Single and paired changes to a minibinder against a PQQ repeat protein

The target is a pyrrolo-quinoline quinone (PQQ) repeat domain-containing protein from Myxococcota, possibly just one domain of it.

Target sequence: MEAGYRESAAQDRSLLVVAFAARVFGLKPDDGSVAWEHVMSGGGEVEIQVHRGRVFATTGRELHCLDYLTGRVIGKVTVPDRYKGRPTMVIERDRLYLGSAGEVTCFALDDGRVLWSQGFPGRGLGGVALGFPGNLRQADDRGSQ

Starting minibinder: MRSAAEAAPDYILRKLPGPDAKLNALLDLAEASDPEDAEEVLFYYRWFAGQNRKEAERVLRERGQ

Structure prediction before any mutation:
Amino acid sequence: MEAGYRESAAQDRSLLVVAFAARVFGLKPDDGSVAWEHVMSGGGEVEIQVHRGRVFATTGRELHCLDYLTGRVIGKVTVPDRYKGRPTMVIERDRLYLGSAGEVTCFALDDGRVLWSQGFPGRGLGGVALGFPGNLRQADDRGSQ
Amino acid sequence: MRSAAEAAPDYILRKLPGPDAKLNALLDLAEASDPEDAEEVLFYYRWFAGQNRKEAERVLRERGQ
């Protein structure tokens, strides 16, 4: 008995997702050929998470939800962020946490709604590490001397 | 290829004029779809509606929902 289409798509692992230079690519892992490309607005580094048949991609200013197999845009939201920085993301349960420039924003995965945003006044605007037990995203510290 | 349920919401978002037409078309498509396909269409609807909250509220009122 075949699994339903949605469950099969959620478990699909046929593509390597690659992101840099304001772009996200789906590659075929066997030969590196490009199955799809998506261009982010705003430039800068791109952080990704791949979750249940979807790619969540951010430059820190916007969060885009893409279909994993096709790269087509499902939706986009603006990140409430006054400062630009290297973004990080973790997904836990039904939420996505995005860190950038000393701030954290929490989104609902199901509709991209901002649930809360938290700054840390006077504590700096650096990269933000995020973590739950067994689910960590470290901040890149190479930008400082 | 992707299913018709995944292809059709993408075409709706790219082709139809304005948020009201897109929202109505996504809801109509979900209502016409099998439950599993409807859930995929409704995922597109929810992300788009979240970016068009006033229009989404108006569309639901006009549909009696």

No experiment stands behind the structures or binding outcomes here; both are computed predictions.

Step 1. If the binder takes on Arg2Leu and Glu36Val, its engagement with the target will likely stay about the same. In the binder's opening loop, Arg2 forms a salt bridge with target Asp67 and rests on Leu69 and Thr70, but lies near the like-charged target Arg6. Leu2 gives up both charge interactions, which may offset each other, and leans on Thr70 and Arg72. Position 36, in helix 3, only grazes Arg6 either way. The starting design stays.

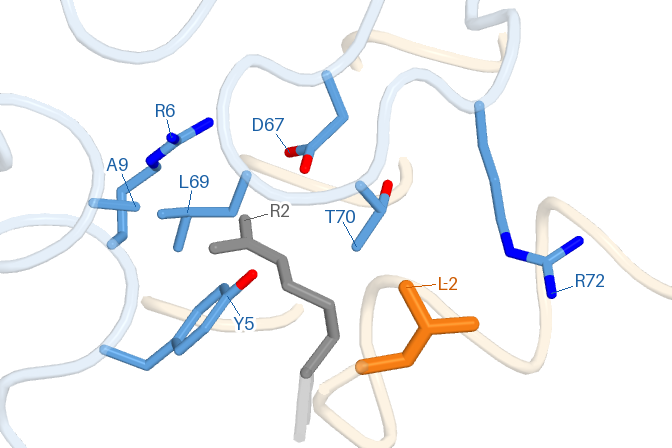
Arg2Leu near target Arg6, Asp67, Thr70 and Arg72, with the old side chain gray, the new one orange and the target's residues blue. Only one of the repeated predictions is pictured each time, with dashes for its possible hydrogen bonds; the text goes by what most predictions agree on, which may be fewer bonds.

Step 2. Looking at Glu36Tyr with Trp47Phe, the predicted binding verdict is strongly unfavorable. Trp47, in helix 3, lies against target Phe56, Cys65, Gly75, Val77, Asp111 and Gly112 and hydrogen-bonds to the backbone of Leu109 and Asp110. Phenylalanine is smaller and lacks the indole NH donor, and the variant has no reliable docked arrangement. The lost tryptophan is the likelier cause, though the pairing leaves that open.

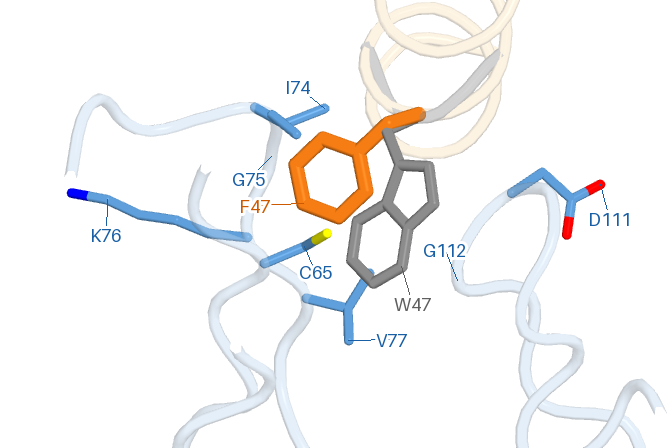
Trp47Phe, laid onto the earlier design's pose, among target Cys65, Gly75, Val77 and Asp111.

Step 3. Variant Arg2Asn is predicted to be affinity-enhancing. Asn2 drops all of the arginine's contacts and makes no lasting ones in this model. Relief from repulsion by target Arg6 may help, but leucine removed that too without a net gain, so the contacts do not fully explain the result. Asn2 is carried forward in the best design so far.

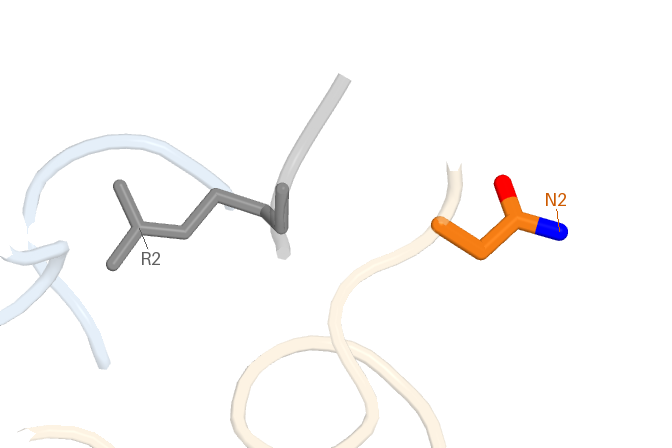
Arg2Asn, with the old binder laid onto the new pose and no target residue close enough to draw.

Step 4. Arg14Glu makes predicted binding weaker. This helix 1 position lies near target Arg72 in the starting design, so an acid might seem a natural fit. Here, however, neither side chain holds a contact with the target, which leaves the loss unexplained. Arg14 stays.

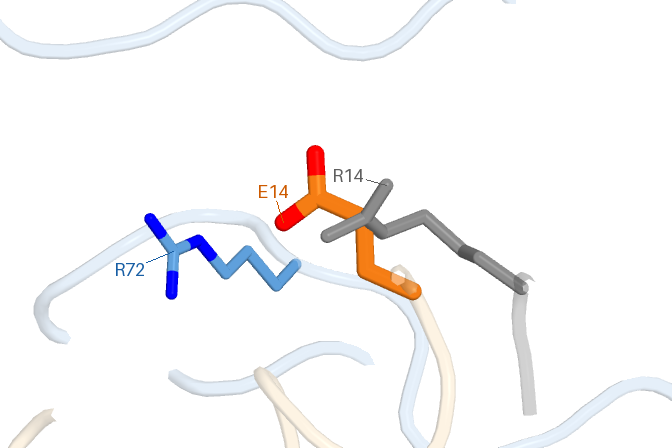
Arg14Glu and target Arg72.

Step 5. Think of Tyr44Ile as a large downgrade to predicted binding. Tyr44, in helix 3, rests against Ile74 on a target strand, and with isoleucine the binder cannot be placed with confidence. Hydrophobicity alone seems insufficient: the shorter, β-branched side chain probably cannot reproduce the ring's reach and flat face.

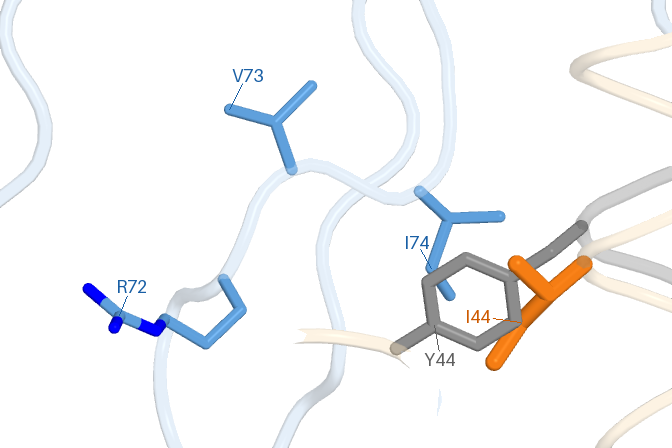
Tyr44Ile beside target Arg72, Val73 and Ile74.

Step 6. If the binder takes on Phe43Trp and Trp47Tyr, its engagement will likely be severely impaired. Phe43, one helical turn from Trp47, fits against target Arg54, Cys65, Ile74 and Asp110. Both positions remain aromatic, yet no dependable complex emerges. A larger ring may crowd one site while a smaller ring underfills the other, but the two effects cannot be separated.

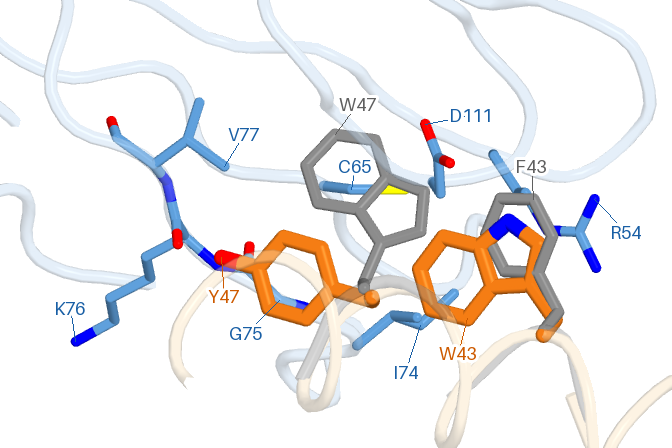
Phe43Trp and Trp47Tyr, laid onto the earlier design's pose, near target Arg54, Cys65, Ile74 and Asp111.

Step 7. Looking at Phe43Asn, the computed verdict is strongly unfavorable. The phenyl ring covers target Cys65 and Ile74, and without it the binding mode becomes uncertain. A short polar amide is probably a poor cover for that nonpolar patch.

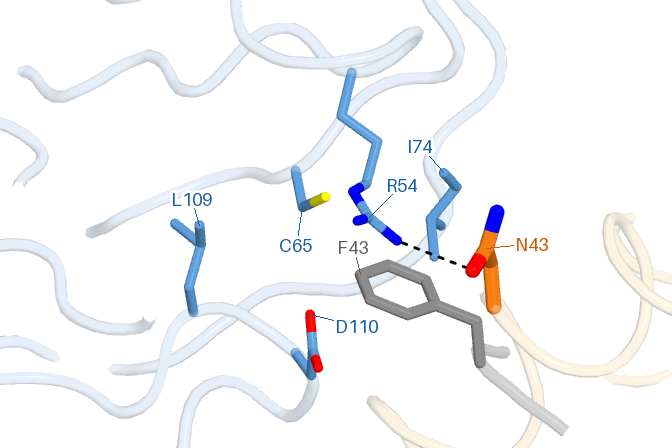
Phe43Asn with target Arg54, Cys65, Ile74 and Asp110.

Step 8. Variant Phe43Gln is predicted to be affinity-lowering, though less so than Phe43Asn. One methylene longer, glutamine still touches target Ile74 and Arg54 and hydrogen-bonds to the latter, but loses Cys65 and Asp110. Binder Trp47 picks up Ile74 and Asp110 while leaving Val77, and binder Arg46 loses its hydrogen bond to the Asp110 backbone. The new polar contact apparently cannot repay these losses, so Phe43 stays.

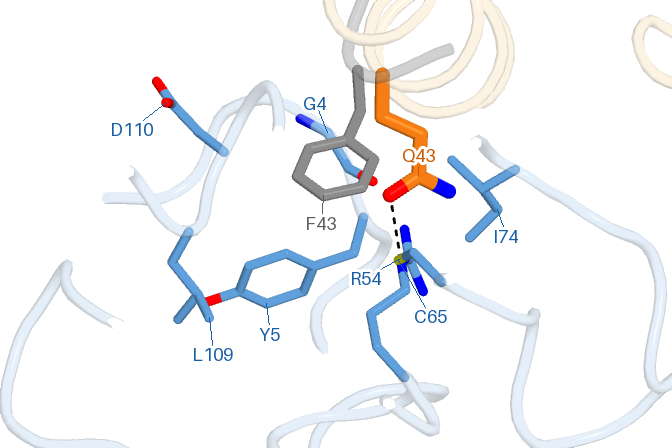
Phe43Gln with target Arg54, Cys65, Ile74 and Asp110.

Step 9. Pro9Ala with Gly50Asn makes predicted binding stronger. Neither original residue has a stable target contact, nor does Ala9 in helix 1. Asn50, in helix 3, hydrogen-bonds to the backbone of target Asp111 and Gly112 and lies against Arg113; an amide suits such exposed loop backbone. Elsewhere, binder Asn2 gains a hydrogen bond to Asp67, Leu13 meets Ile74, and Arg14 approaches the like-charged Arg72, while Trp47 and Gln51 lose Val77. Asn50 offers the visible explanation, but alanine may also steady its helix, so credit goes to the pair. Both join the best design so far.

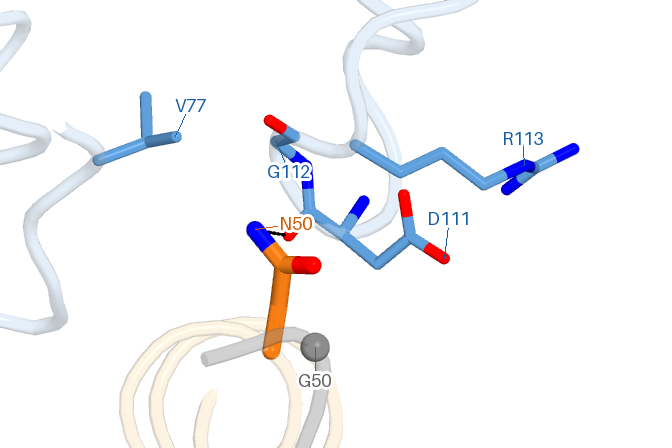
Gly50Asn beside target Asp111, Gly112 and Arg113.

Step 10. Think of Arg14Glu with Gln51Glu as a downgrade to predicted binding. Glu14 still touches target Arg72 and turns a like-charge encounter into a salt bridge. In helix 3, Glu51 keeps the glutamine's hydrogen bond to the backbone of target Lys76 but no longer packs against that residue. The lost packing may matter, although Arg14Glu was already unfavorable alone. Neither change is kept.

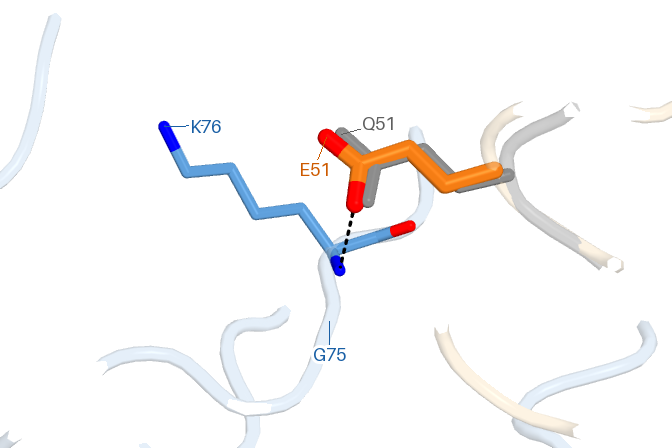
Gln51Glu next to target Gly75 and Lys76.

Step 11. If the binder takes on Asp37Ser and Arg53Met, its engagement will likely be impaired. These positions, in helices 3 and 4, have no consistent target contact before or after. Binder Glu40 does lose its salt bridge to target Arg54, which suggests an indirect effect that cannot be assigned to either change.

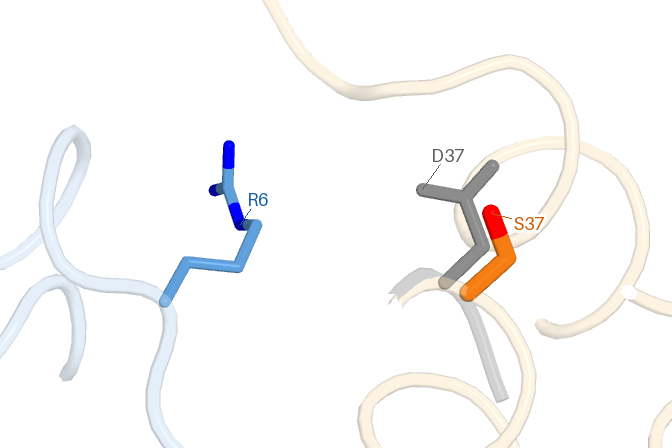
Asp37Ser and target Arg6.

Step 12. Looking at Arg14Glu alone, now in the design carrying Ala9 and Asn50, the predicted verdict is unfavorable. Glu14 forms a salt bridge with target Arg72 in place of the arginine's packing. Meanwhile binder Asp10 loses its own bridge to Arg72, and Gln51 loses its hydrogen bond to Lys76. One bridge is merely traded for another here, though that cannot account for the loss in step 4.

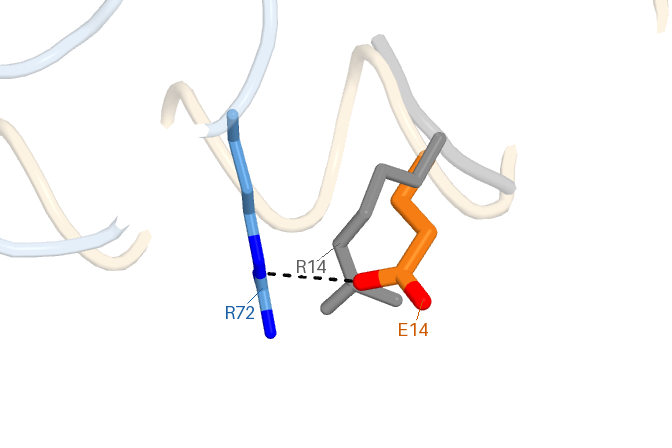
Arg14Glu beside target Arg72.

Step 13. Variant Asn2Asp is expected to be affinity-lowering. Asn2 hydrogen-bonds to target Asp67, whereas aspartate has no side-chain donor, would face a like charge, and holds no contact. Three other binder contacts also vanish: Asp10 with target Arg72, Leu13 with Ile74, and Glu40 with Arg6. The added charge may unsettle this side of the interface, and Asn2 stays.

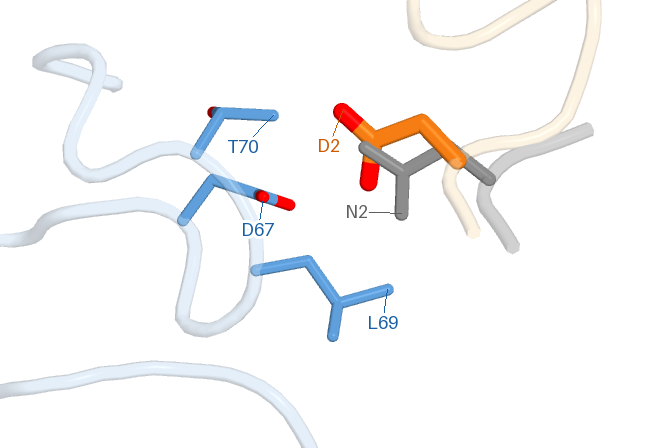
Asn2Asp near target Asp67, Leu69 and Thr70.

Step 14. Arg46Met makes predicted binding much weaker. From helix 3, Arg46 lies along target Asp111 and hydrogen-bonds to the backbone of Asp110. Methionine keeps the packing but loses the bond. The guanidinium group therefore seems to be what counts, as a donor and perhaps as a positive charge beside an acidic loop.

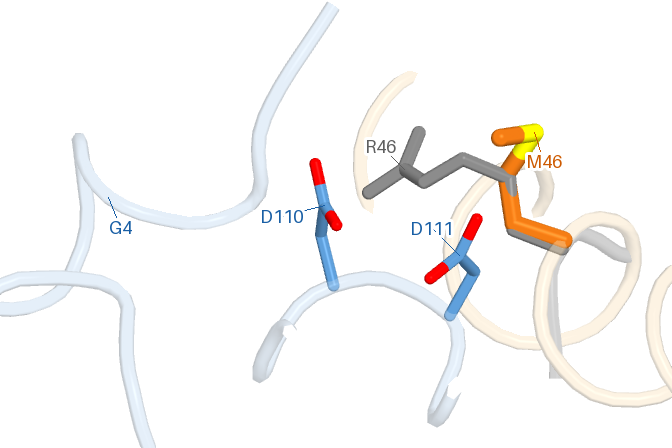
Arg46Met against target Asp110 and Asp111.

Step 15. Think of Trp47Gln as a major downgrade to predicted binding. Trp47 now spans target Phe56, Leu63, Cys65, Ile74 through Lys76, Asp111 and Gly112, and hydrogen-bonds to the Leu109 backbone. Glutamine can donate a hydrogen bond but offers no broad nonpolar face, and the model finds no convincing placement. This single change isolates the importance of Trp47, which steps 2 and 6 only suggest.

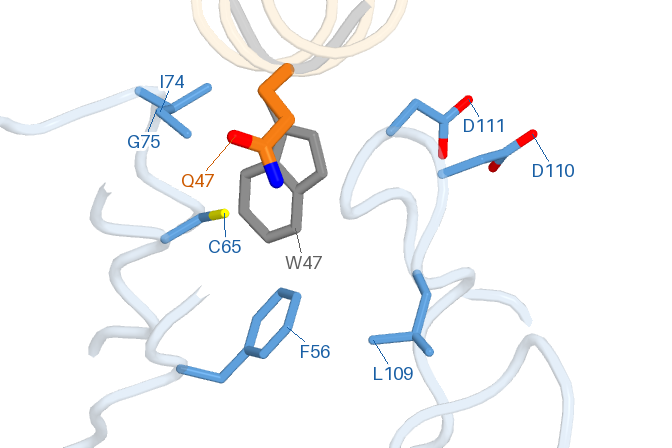
Trp47Gln, laid onto the earlier design's pose, among target Phe56, Cys65, Ile74 and Leu109.

Step 16. If the binder takes on Phe43Arg and Gln51Met, its engagement will likely be greatly impaired. No trustworthy complex is obtained. Arginine would put a charge on the nonpolar patch at target Cys65 and Ile74, next to the positive Arg54, while methionine cannot make Gln51's hydrogen bond to the Lys76 backbone. Earlier steps point toward position 43, but either change could contribute.

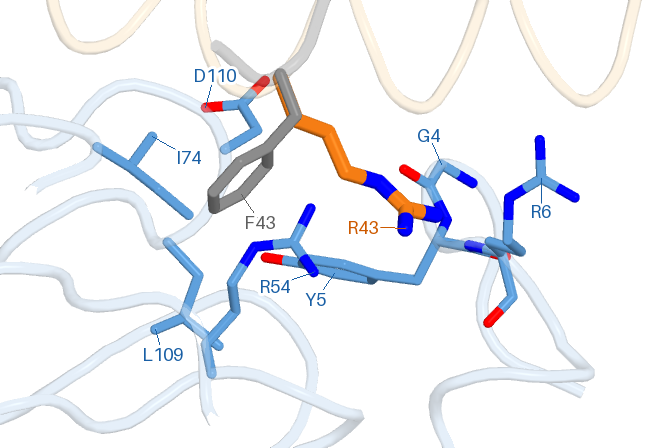
Phe43Arg, laid onto the earlier design's pose, near target Arg54, Ile74 and Asp110.

Step 17. Looking at Glu6Val with Ala7Glu, both in helix 1, the predicted verdict is favorable. Binder Glu6 formed a salt bridge with target Arg6 at the start, but by now it only sits near the like-charged Asp67. Valine removes that repulsion and just brushes Arg6, while position 7 stays clear of the target. Charge relief is a plausible reason, though neither change is tested alone. Both enter the best design so far.

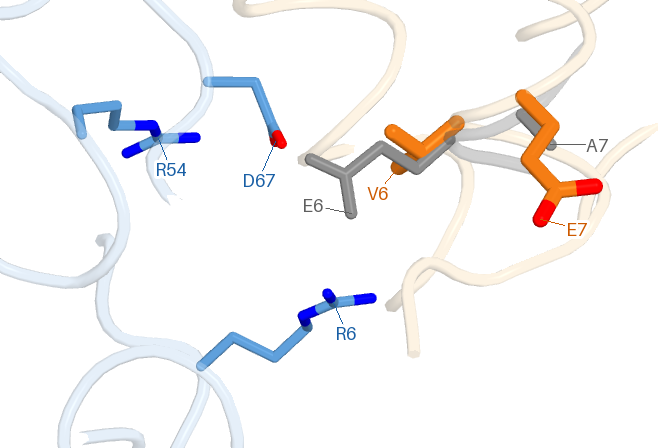
Glu6Val and Ala7Glu with target Arg6, Arg54 and Asp67.

Step 18. Variant Ala8Leu with Arg14Glu is predicted to be affinity-lowering. Position 8, in helix 1, has no settled contact either way. Glu14 again trades packing on target Arg72 for a salt bridge, and binder Asp37 gains a bridge to target Arg6. These contacts look helpful and do not explain the decline. The pair is dropped.

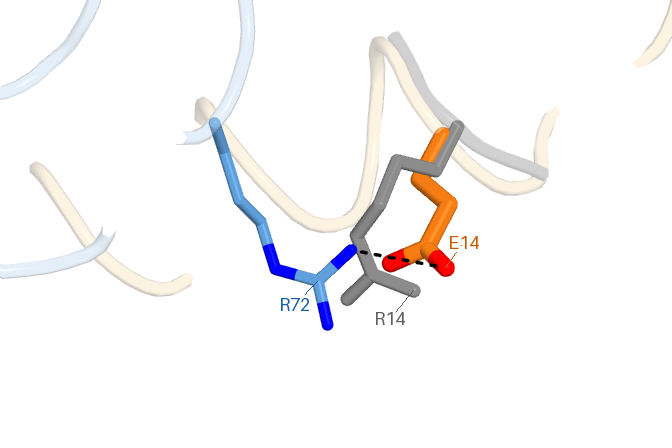
Arg14Glu with target Arg72.

Step 19. Arg14Glu with Lys54Glu makes predicted binding weaker. Glu14 loses the arginine's contact with target Arg72 without forming a bridge, and binder position 54, in helix 4, engages nothing before or after. Every variant containing Glu14 fares worse, with or without the bridge, so the cause may lie within the binder, perhaps in repulsion from Asp10 one turn away.

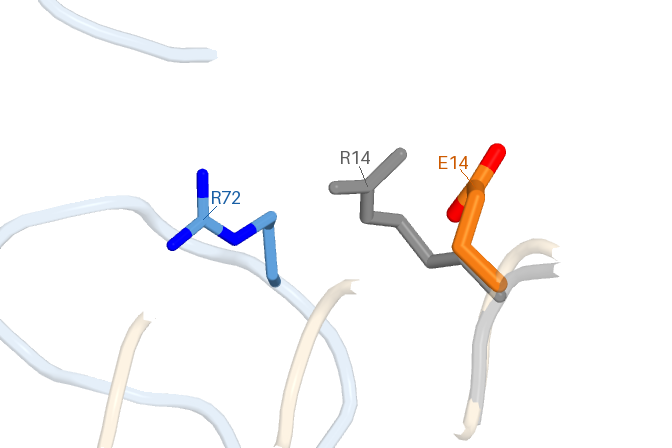
Arg14Glu shown with target Arg72.

The best design overall comes from step 17 and carries Arg2Asn, Glu6Val, Ala7Glu, Pro9Ala and Gly50Asn. It is predicted to bind far better than the start, with a confidently modelled interface.

Final sequence: MNSAAVEAADYILRKLPGPDAKLNALLDLAEASDPEDAEEVLFYYRWFANQNRKEAERVLRERGQ

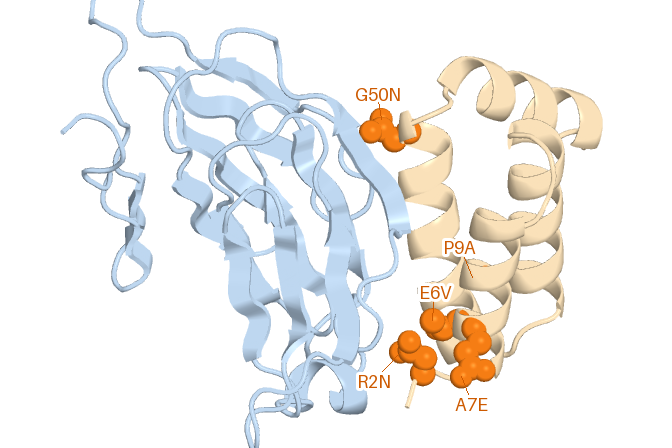
The final complex, with the target pale blue, the binder pale orange and the side chains that differ from the start as orange spheres.

For this target, the predictions favor an aromatic core on binder helix 3: Phe43 over target Cys65 and Ile74, Tyr44 against Ile74, and Trp47 between the strands and the Leu109–Gly112 loop. Around it they favor hydrogen bonds to target backbone, from Arg46 to Asp110, Asn50 to Asp111 and Gly112, and Gln51 to Lys76. At the edge, the preferred design has neutral residues at binder positions 2 and 6 near target Asp67, Leu13 on Ile74, and salt bridges from Asp10 to target Arg72 and from Glu40 to target Arg6. The predictions argue against resizing the core rings or replacing them with polar or aliphatic side chains, removing the donor at position 46, placing acids near Asp67, and putting glutamate at position 14, however attractive its salt bridge looks.